Designing a minibinder for a Panacea domain protein

The target is an antitoxin SocA-like Panacea domain-containing protein from Methanobrevibacter. Its site spans strands, loops and part of a helix, with lysines and arginines bordering a nonpolar patch.

Target sequence: MDFNKEKFKMVLQYIIYKCGIKNTVGRTVLHKLLYFSDFNYFELYNKSLTNECYRKLARGPVPVHFESVVEELIDEKKISLKNRRLPCGKLMNRYFSLEKPEIDLKEDELAVIDEVIKDLSHMNGKMIGEYSLKDMPVKQAHDNGSIDYNLVFSRSLQYSKRTDD

Starting binder, 67 residues: RRRRRRGGDDDDDREEKRELLIYLMMQLVQLLKEIREENGDGDMSEDDRELVQLLQQRIQIRADELQ

A model of the two together, with the target as the first chain:
């Protein structure tokens, strides 16, 4: 199973387009929206959306190709990045979409991504990071290690997208 | 100026262009709000000025397509 860079670029651009304007949505929130999109899709359909590799860091899952893909999207003039100074003195990356993304995503893929955005994009980076750390695949991963997609099938009821009969 | 309705595909294409224009305007409004919150009445940075200009250029292109 190989990382699908073009699909990942499209999904990232779509998420920025749909919710990047929200003042909660910076780099940490985007990381987690991507994680949940990939892992929820895998749980529901037992196949890969992007096949991205996610590592467990202190604030939860991080997609390993995020920065290179952001650089490509900026170079292609599809998005722009601004560093916003928060009142606490920290910097927050803000992502602005410069065009409507070309959507070559299937209806079931979009439905999963849209639900993730709806459910989680209101959380700030701290909130969504803490939420993600309790998800079974992240919980079971070693620190700084790869997160196993197959652990979505062991998710608690709070995180599982499959309906039990 | 006189407006002319096109066939169904042309109306959808024009509506899509209008939606993108509005979307870009919302991006610019939010960016300017954030710049003002960072700087108050002070001058924006050169990087911020370039980003504002980029969005303004994209907005102008979409506006010209709708004339």

Two binder helices cover the patch, formed by target Y17, I21, F96 and L98, and reach toward target K82, R84, R94 and K100. All structures here are modeled, so every effect on binding is predicted rather than measured. Each candidate is made from the template, the best design so far.

1. What does E16D+L20D+Q27L+V29L do? Predicted affinity is about the same, and the template stays. Both short aspartates hardly reach target K100, but binder E19 takes over the salt bridge. L27 trades a hydrogen bond to the target S97 backbone for contact with target L98, while binder Y23 picks up that bond. These exchanges may cancel out.

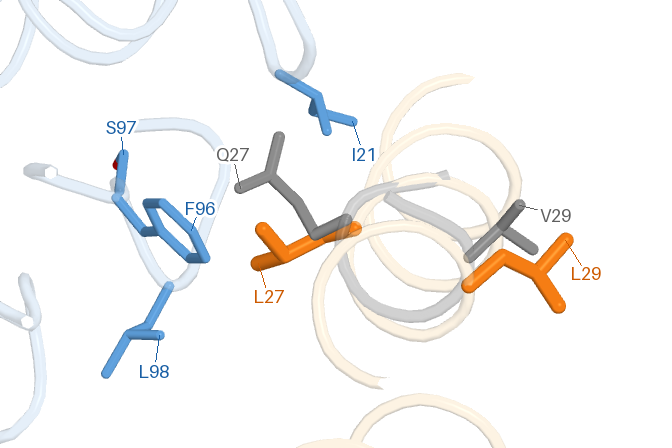
Q27L and V29L near target I21, F96, S97 and L98, with old side chains gray, new ones orange and target residues blue. Only one of the repeated predictions is pictured each time, with dashes for its possible hydrogen bonds; the discussion ignores those that don't recur across predictions.

2. How does L20P+Y23R+L24F+R58D fare? It is a far poorer predicted binder, with no reliable placement on the target. All four original residues make contacts. Proline may disrupt the first helix, but its effect cannot be separated from the rest.

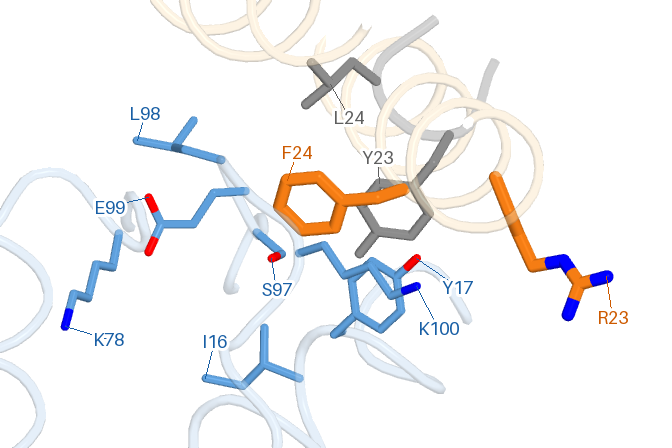
L24F and Y23R laid onto the template's pose, near target Y17, S97 and L98.

3. What follows from G7P+E34M? Predicted affinity is lower. M34 lies against target K82, R84, R94 and F96, but lacks glutamate's salt bridges to the two arginines. The cost could come from that exchange or from proline constraining a binder loop outside the interface.

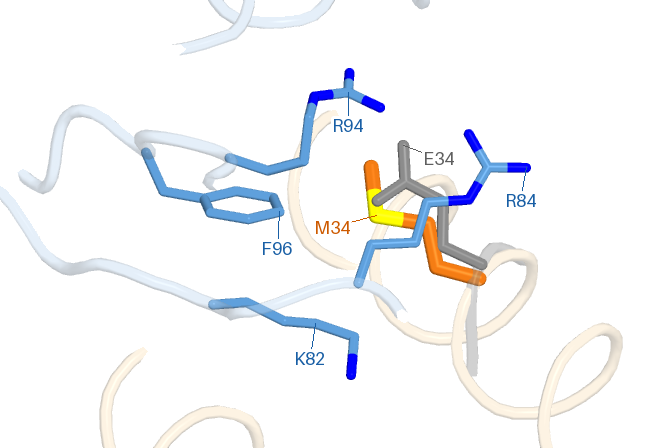
E34M beside target K82, R84, R94 and F96.

4. What happens with Q30M+E38V? Predicted affinity is much lower, and the binder's position is uncertain. In the template, Q30 touches target I21, while E38 pairs with target K82 and hydrogen-bonds to the target R85 backbone. Valine can form neither polar interaction, making E38V a plausible cause.

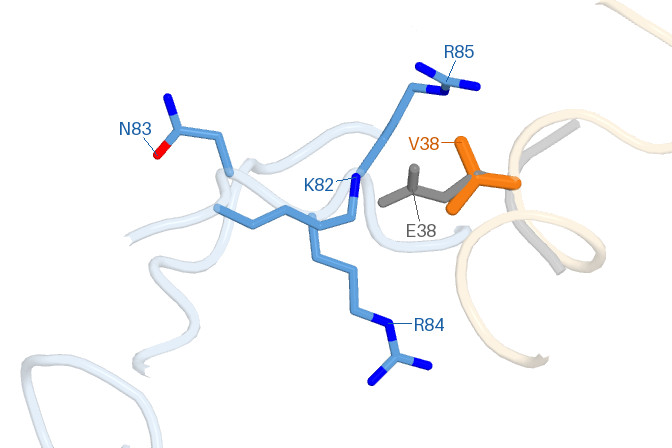
E38V laid onto the template's pose, near target K82, R84 and R85.

5. How does Y23F+M25Q compare? It is a much poorer predicted binder. F23 still rests against target Y17 and S97, but loses the hydrogen bond to Y17's backbone. Position 25 makes no lasting target contact, though a polar glutamine might disturb the binder's own packing. Neither mutation is tested alone.

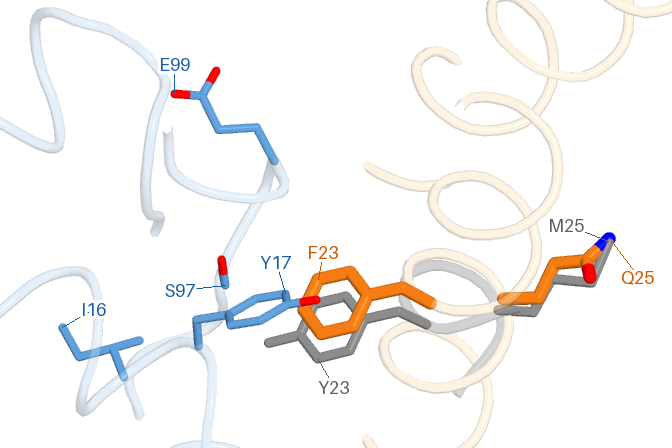
Y23F and M25Q with target I16, Y17, S97 and E99.

6. Where does Q27T+Q30Y+E37Q+R58D lead? Predicted affinity is far lower, and no dependable complex emerges. The mutations replace residues that bond to the backbone of target S97, K77 and L98, touch target I21 and pair with target R84. Disturbing so many anchors together may be too much.

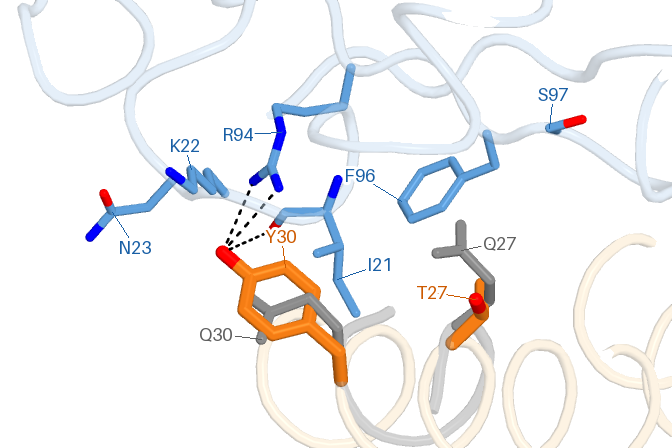
Q27T and Q30Y near target I21, R94, F96 and S97.

7. What about E16D+L31I+D48Y? This is a far poorer predicted binder, without a trustworthy pose. Tyrosine removes the charge that pairs with target K82, and aspartate shortens the reach toward target K100. Isoleucine, branching nearer the backbone, may also fit target F96 less well.

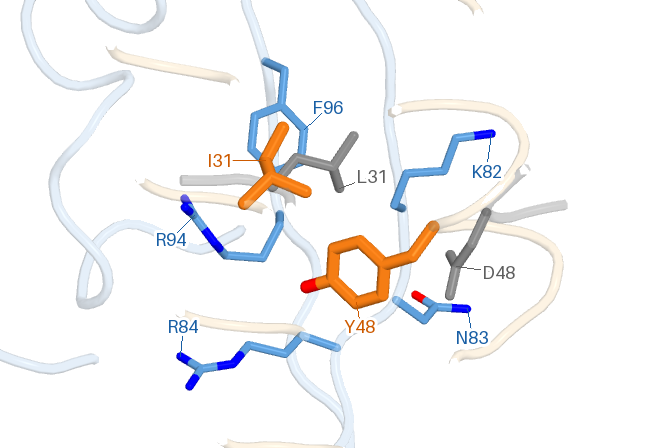
L31I and D48Y near target K82, R84 and F96.

8. What does L20F+Q30M bring? Predicted affinity is higher, and this becomes the template. Where leucine touches only target K100, F20 also reaches target Y17 and E99. M30 keeps contact with target I21 and adds R94 and F96. Broader nonpolar coverage probably helps, although binder L24 and L55 lose contact with target L98.

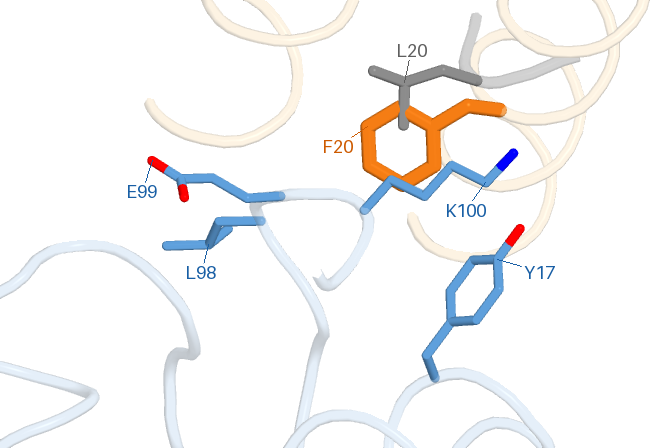
L20F among target Y17, L98, E99 and K100.

9. How does Y23L+E34M+V52A turn out? It is a better predicted binder, and all three mutations carry forward. L23 gives up tyrosine's hydrogen bonds but stays against target Y17. M34 exchanges salt bridges for packing along target K82, R84 and R94, whose long carbon stems can suit methionine. A52 makes no lasting contact, while binder L55 now meets target F96 and L98. Since E34M also appears in candidate 3, the accompanying residues evidently matter.

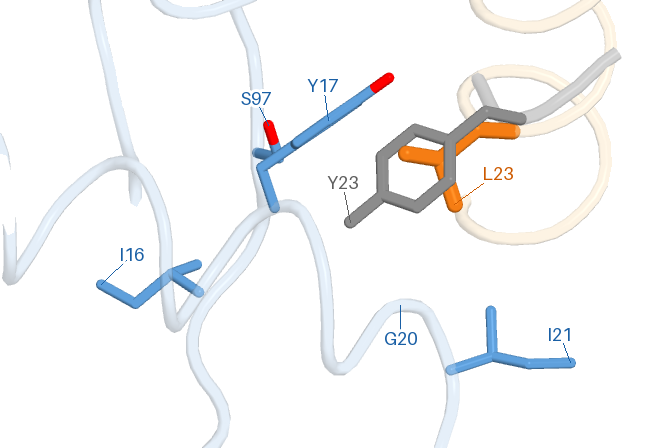
Y23L near target Y17, G20, I21 and S97.

10. What comes of I35V+E46K+D47A+I61E? Predicted affinity is higher, making this the template. Position 35 only grazes target K82 before and after, and the others have no stable target contact. Binder E38 regains a hydrogen bond to the target R85 backbone but loses packing against target R84. The contacts do not clearly explain the gain.

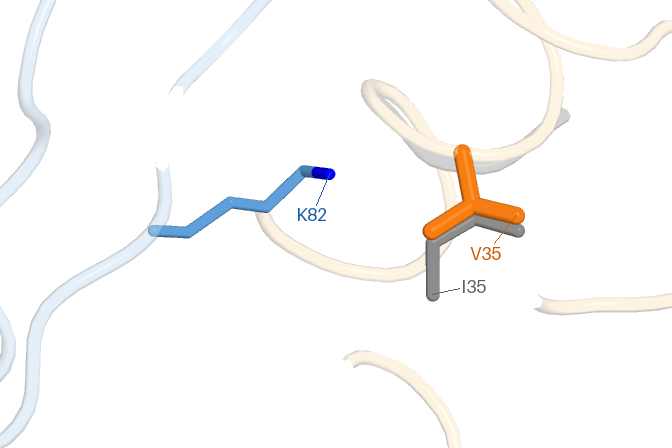
I35V beside target K82.

11. What is the effect of D12E+V29A+K33A+Q57E? Predicted affinity is essentially unchanged, so the template is kept. None of these positions holds a steady contact with the target in either design.

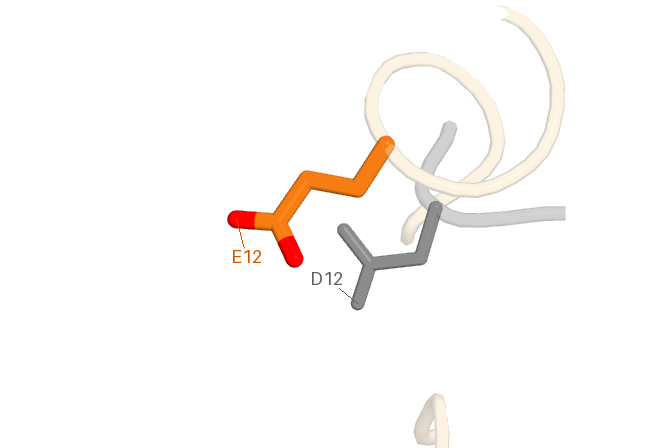
D12E, with no target residue close enough to draw.

12. How does F20E+L24H+L31Y perform? It is a much poorer predicted binder, and the pose shifts. Phenylalanine spans target Y17 and S97 through K100, whereas E20 touches only target Y17 and K18. H24 and Y31 find hydrogen bonds to target S97 and S80, respectively, but binder E16 loses its salt bridge to target K100. The new contacts apparently fail to replace the old.

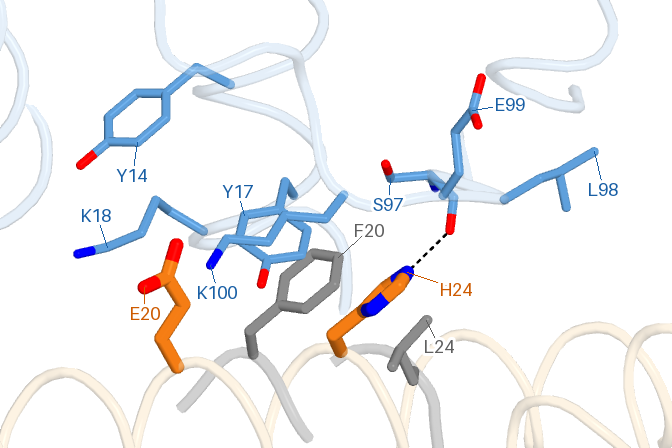
F20E and L24H near target Y17, K18, S97 and E99, with the old binder laid onto the new pose.

13. What results from E16D+F20D+L23Y+E38D? Predicted affinity is far lower, and the binder cannot be placed reliably. The broadly packed F20 ring is gone, and the acids facing target K100 and K82 are shorter. Lost packing and reach may both contribute, as may restoring tyrosine beside target Y17.

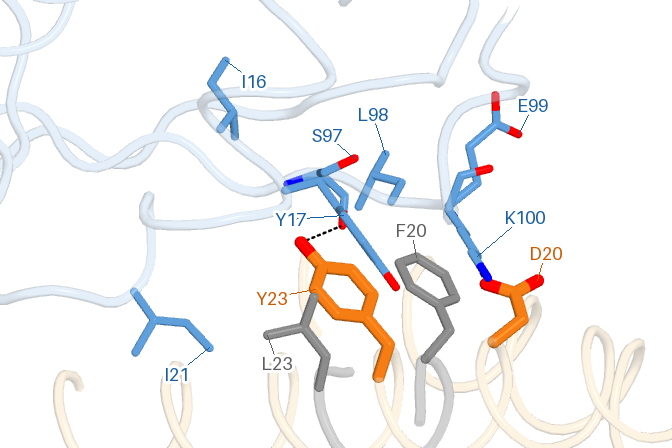
F20D and L23Y near target Y17, S97, E99 and K100.

14. Where does V29A+M30D+M34E+V35I stand? It is a poorer predicted binder. D30 forms a salt bridge with target R94, and E34 with target R84 and R94. However, both methionines' contacts with target F96 disappear, as does that of binder L55. Exposed charge pairs seem not to repay the lost nonpolar packing.

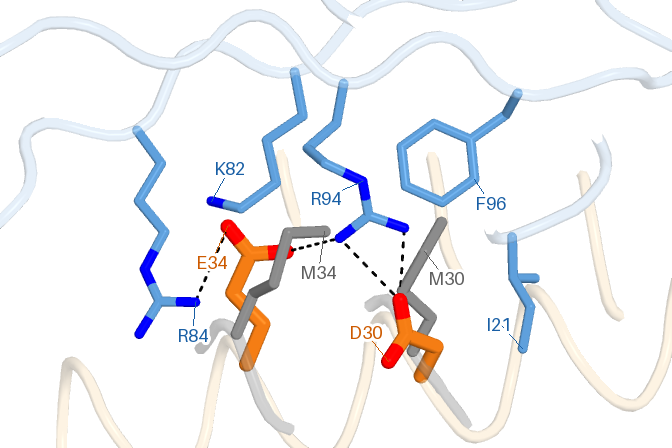
M34E and M30D with target I21, R84, R94 and F96.

15. What does L31Y+M34F yield? Predicted affinity is much lower. Both rings retain their predecessors' contacts, including target K82 and F96. Elsewhere, binder E38 loses its bond to target R85, binder D48 its packing against target K82, and binder L51 its contact with target F96. The added bulk may displace these neighbors.

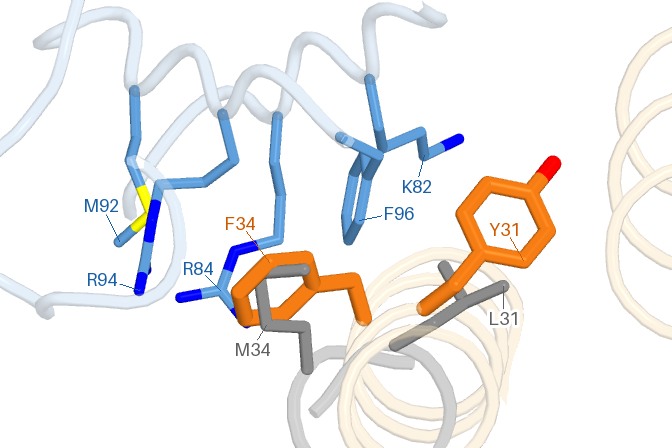
M34F and L31Y near target K82, R84, R94 and F96.

16. How does E15R+V29A+M30S+Q53E do? It is about as good a predicted binder as the template, which stays. S30 keeps contact with target I21 and hydrogen-bonds to target R94, perhaps offsetting the lost packing against R94 and F96. The other positions make no lasting target contact.

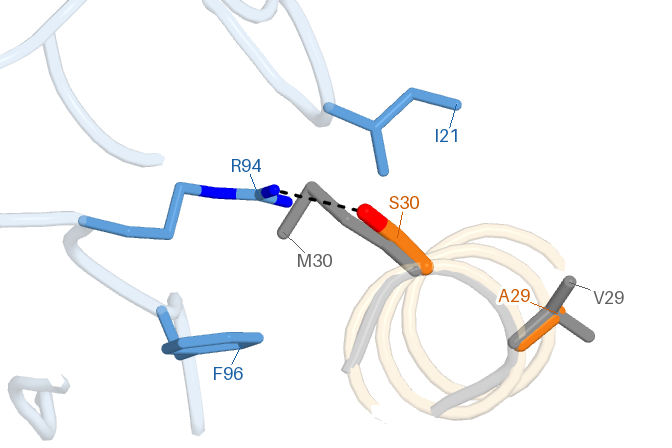
M30S and V29A near target I21, R94 and F96.

The best design is candidate 10, which carries L20F+Y23L+Q30M+E34M+I35V+E46K+D47A+V52A+I61E. It is a far better predicted binder than the start, with a confidently modeled interface.

Final sequence: RRRRRRGGDDDDDREEKREFLILLMMQLVMLLKMVREENGDGDMSKADRELAQLLQQRIQERADELQ

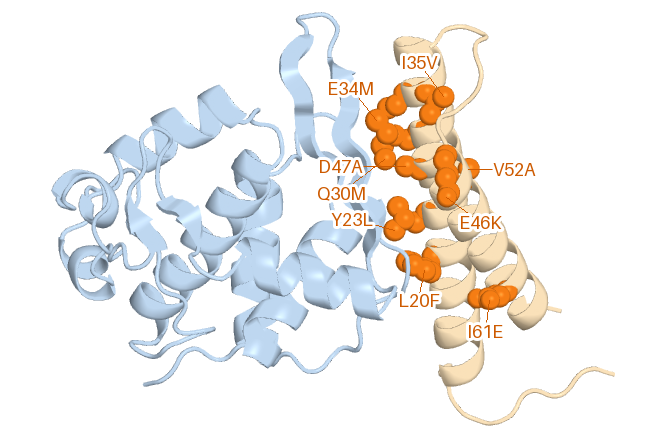
The whole final complex, with the target pale blue, the binder pale orange and side chains that differ from the start as orange spheres.

Against this target, the predictions favor a nonpolar binder face edged with acids. On the first helix, they favor phenylalanine at 20 between target Y17 and the loop around K100, leucines at 23, 24 and 31, and flexible methionines at 30 and 34 over target F96, though serine appears tolerable at 30. Binder M26 covers target I21, while L51, L54 and L55 of the second helix cover target F96 and L98.

The favored polar contacts join binder E16 to target K100, binder E37 to target R84, and binder E38 and D48 to target K82. Binder Q27 and R58 hydrogen-bond to the target backbone.

Because the mutations come in groups, each warning is tentative. The predictions argue against proline in the first helix, bulky rings at binder positions 31 and 34, and replacing binder E38, D48 or R58. They also discourage exchanging binder F20, M30 and M34 for acids, even with positive target residues close by.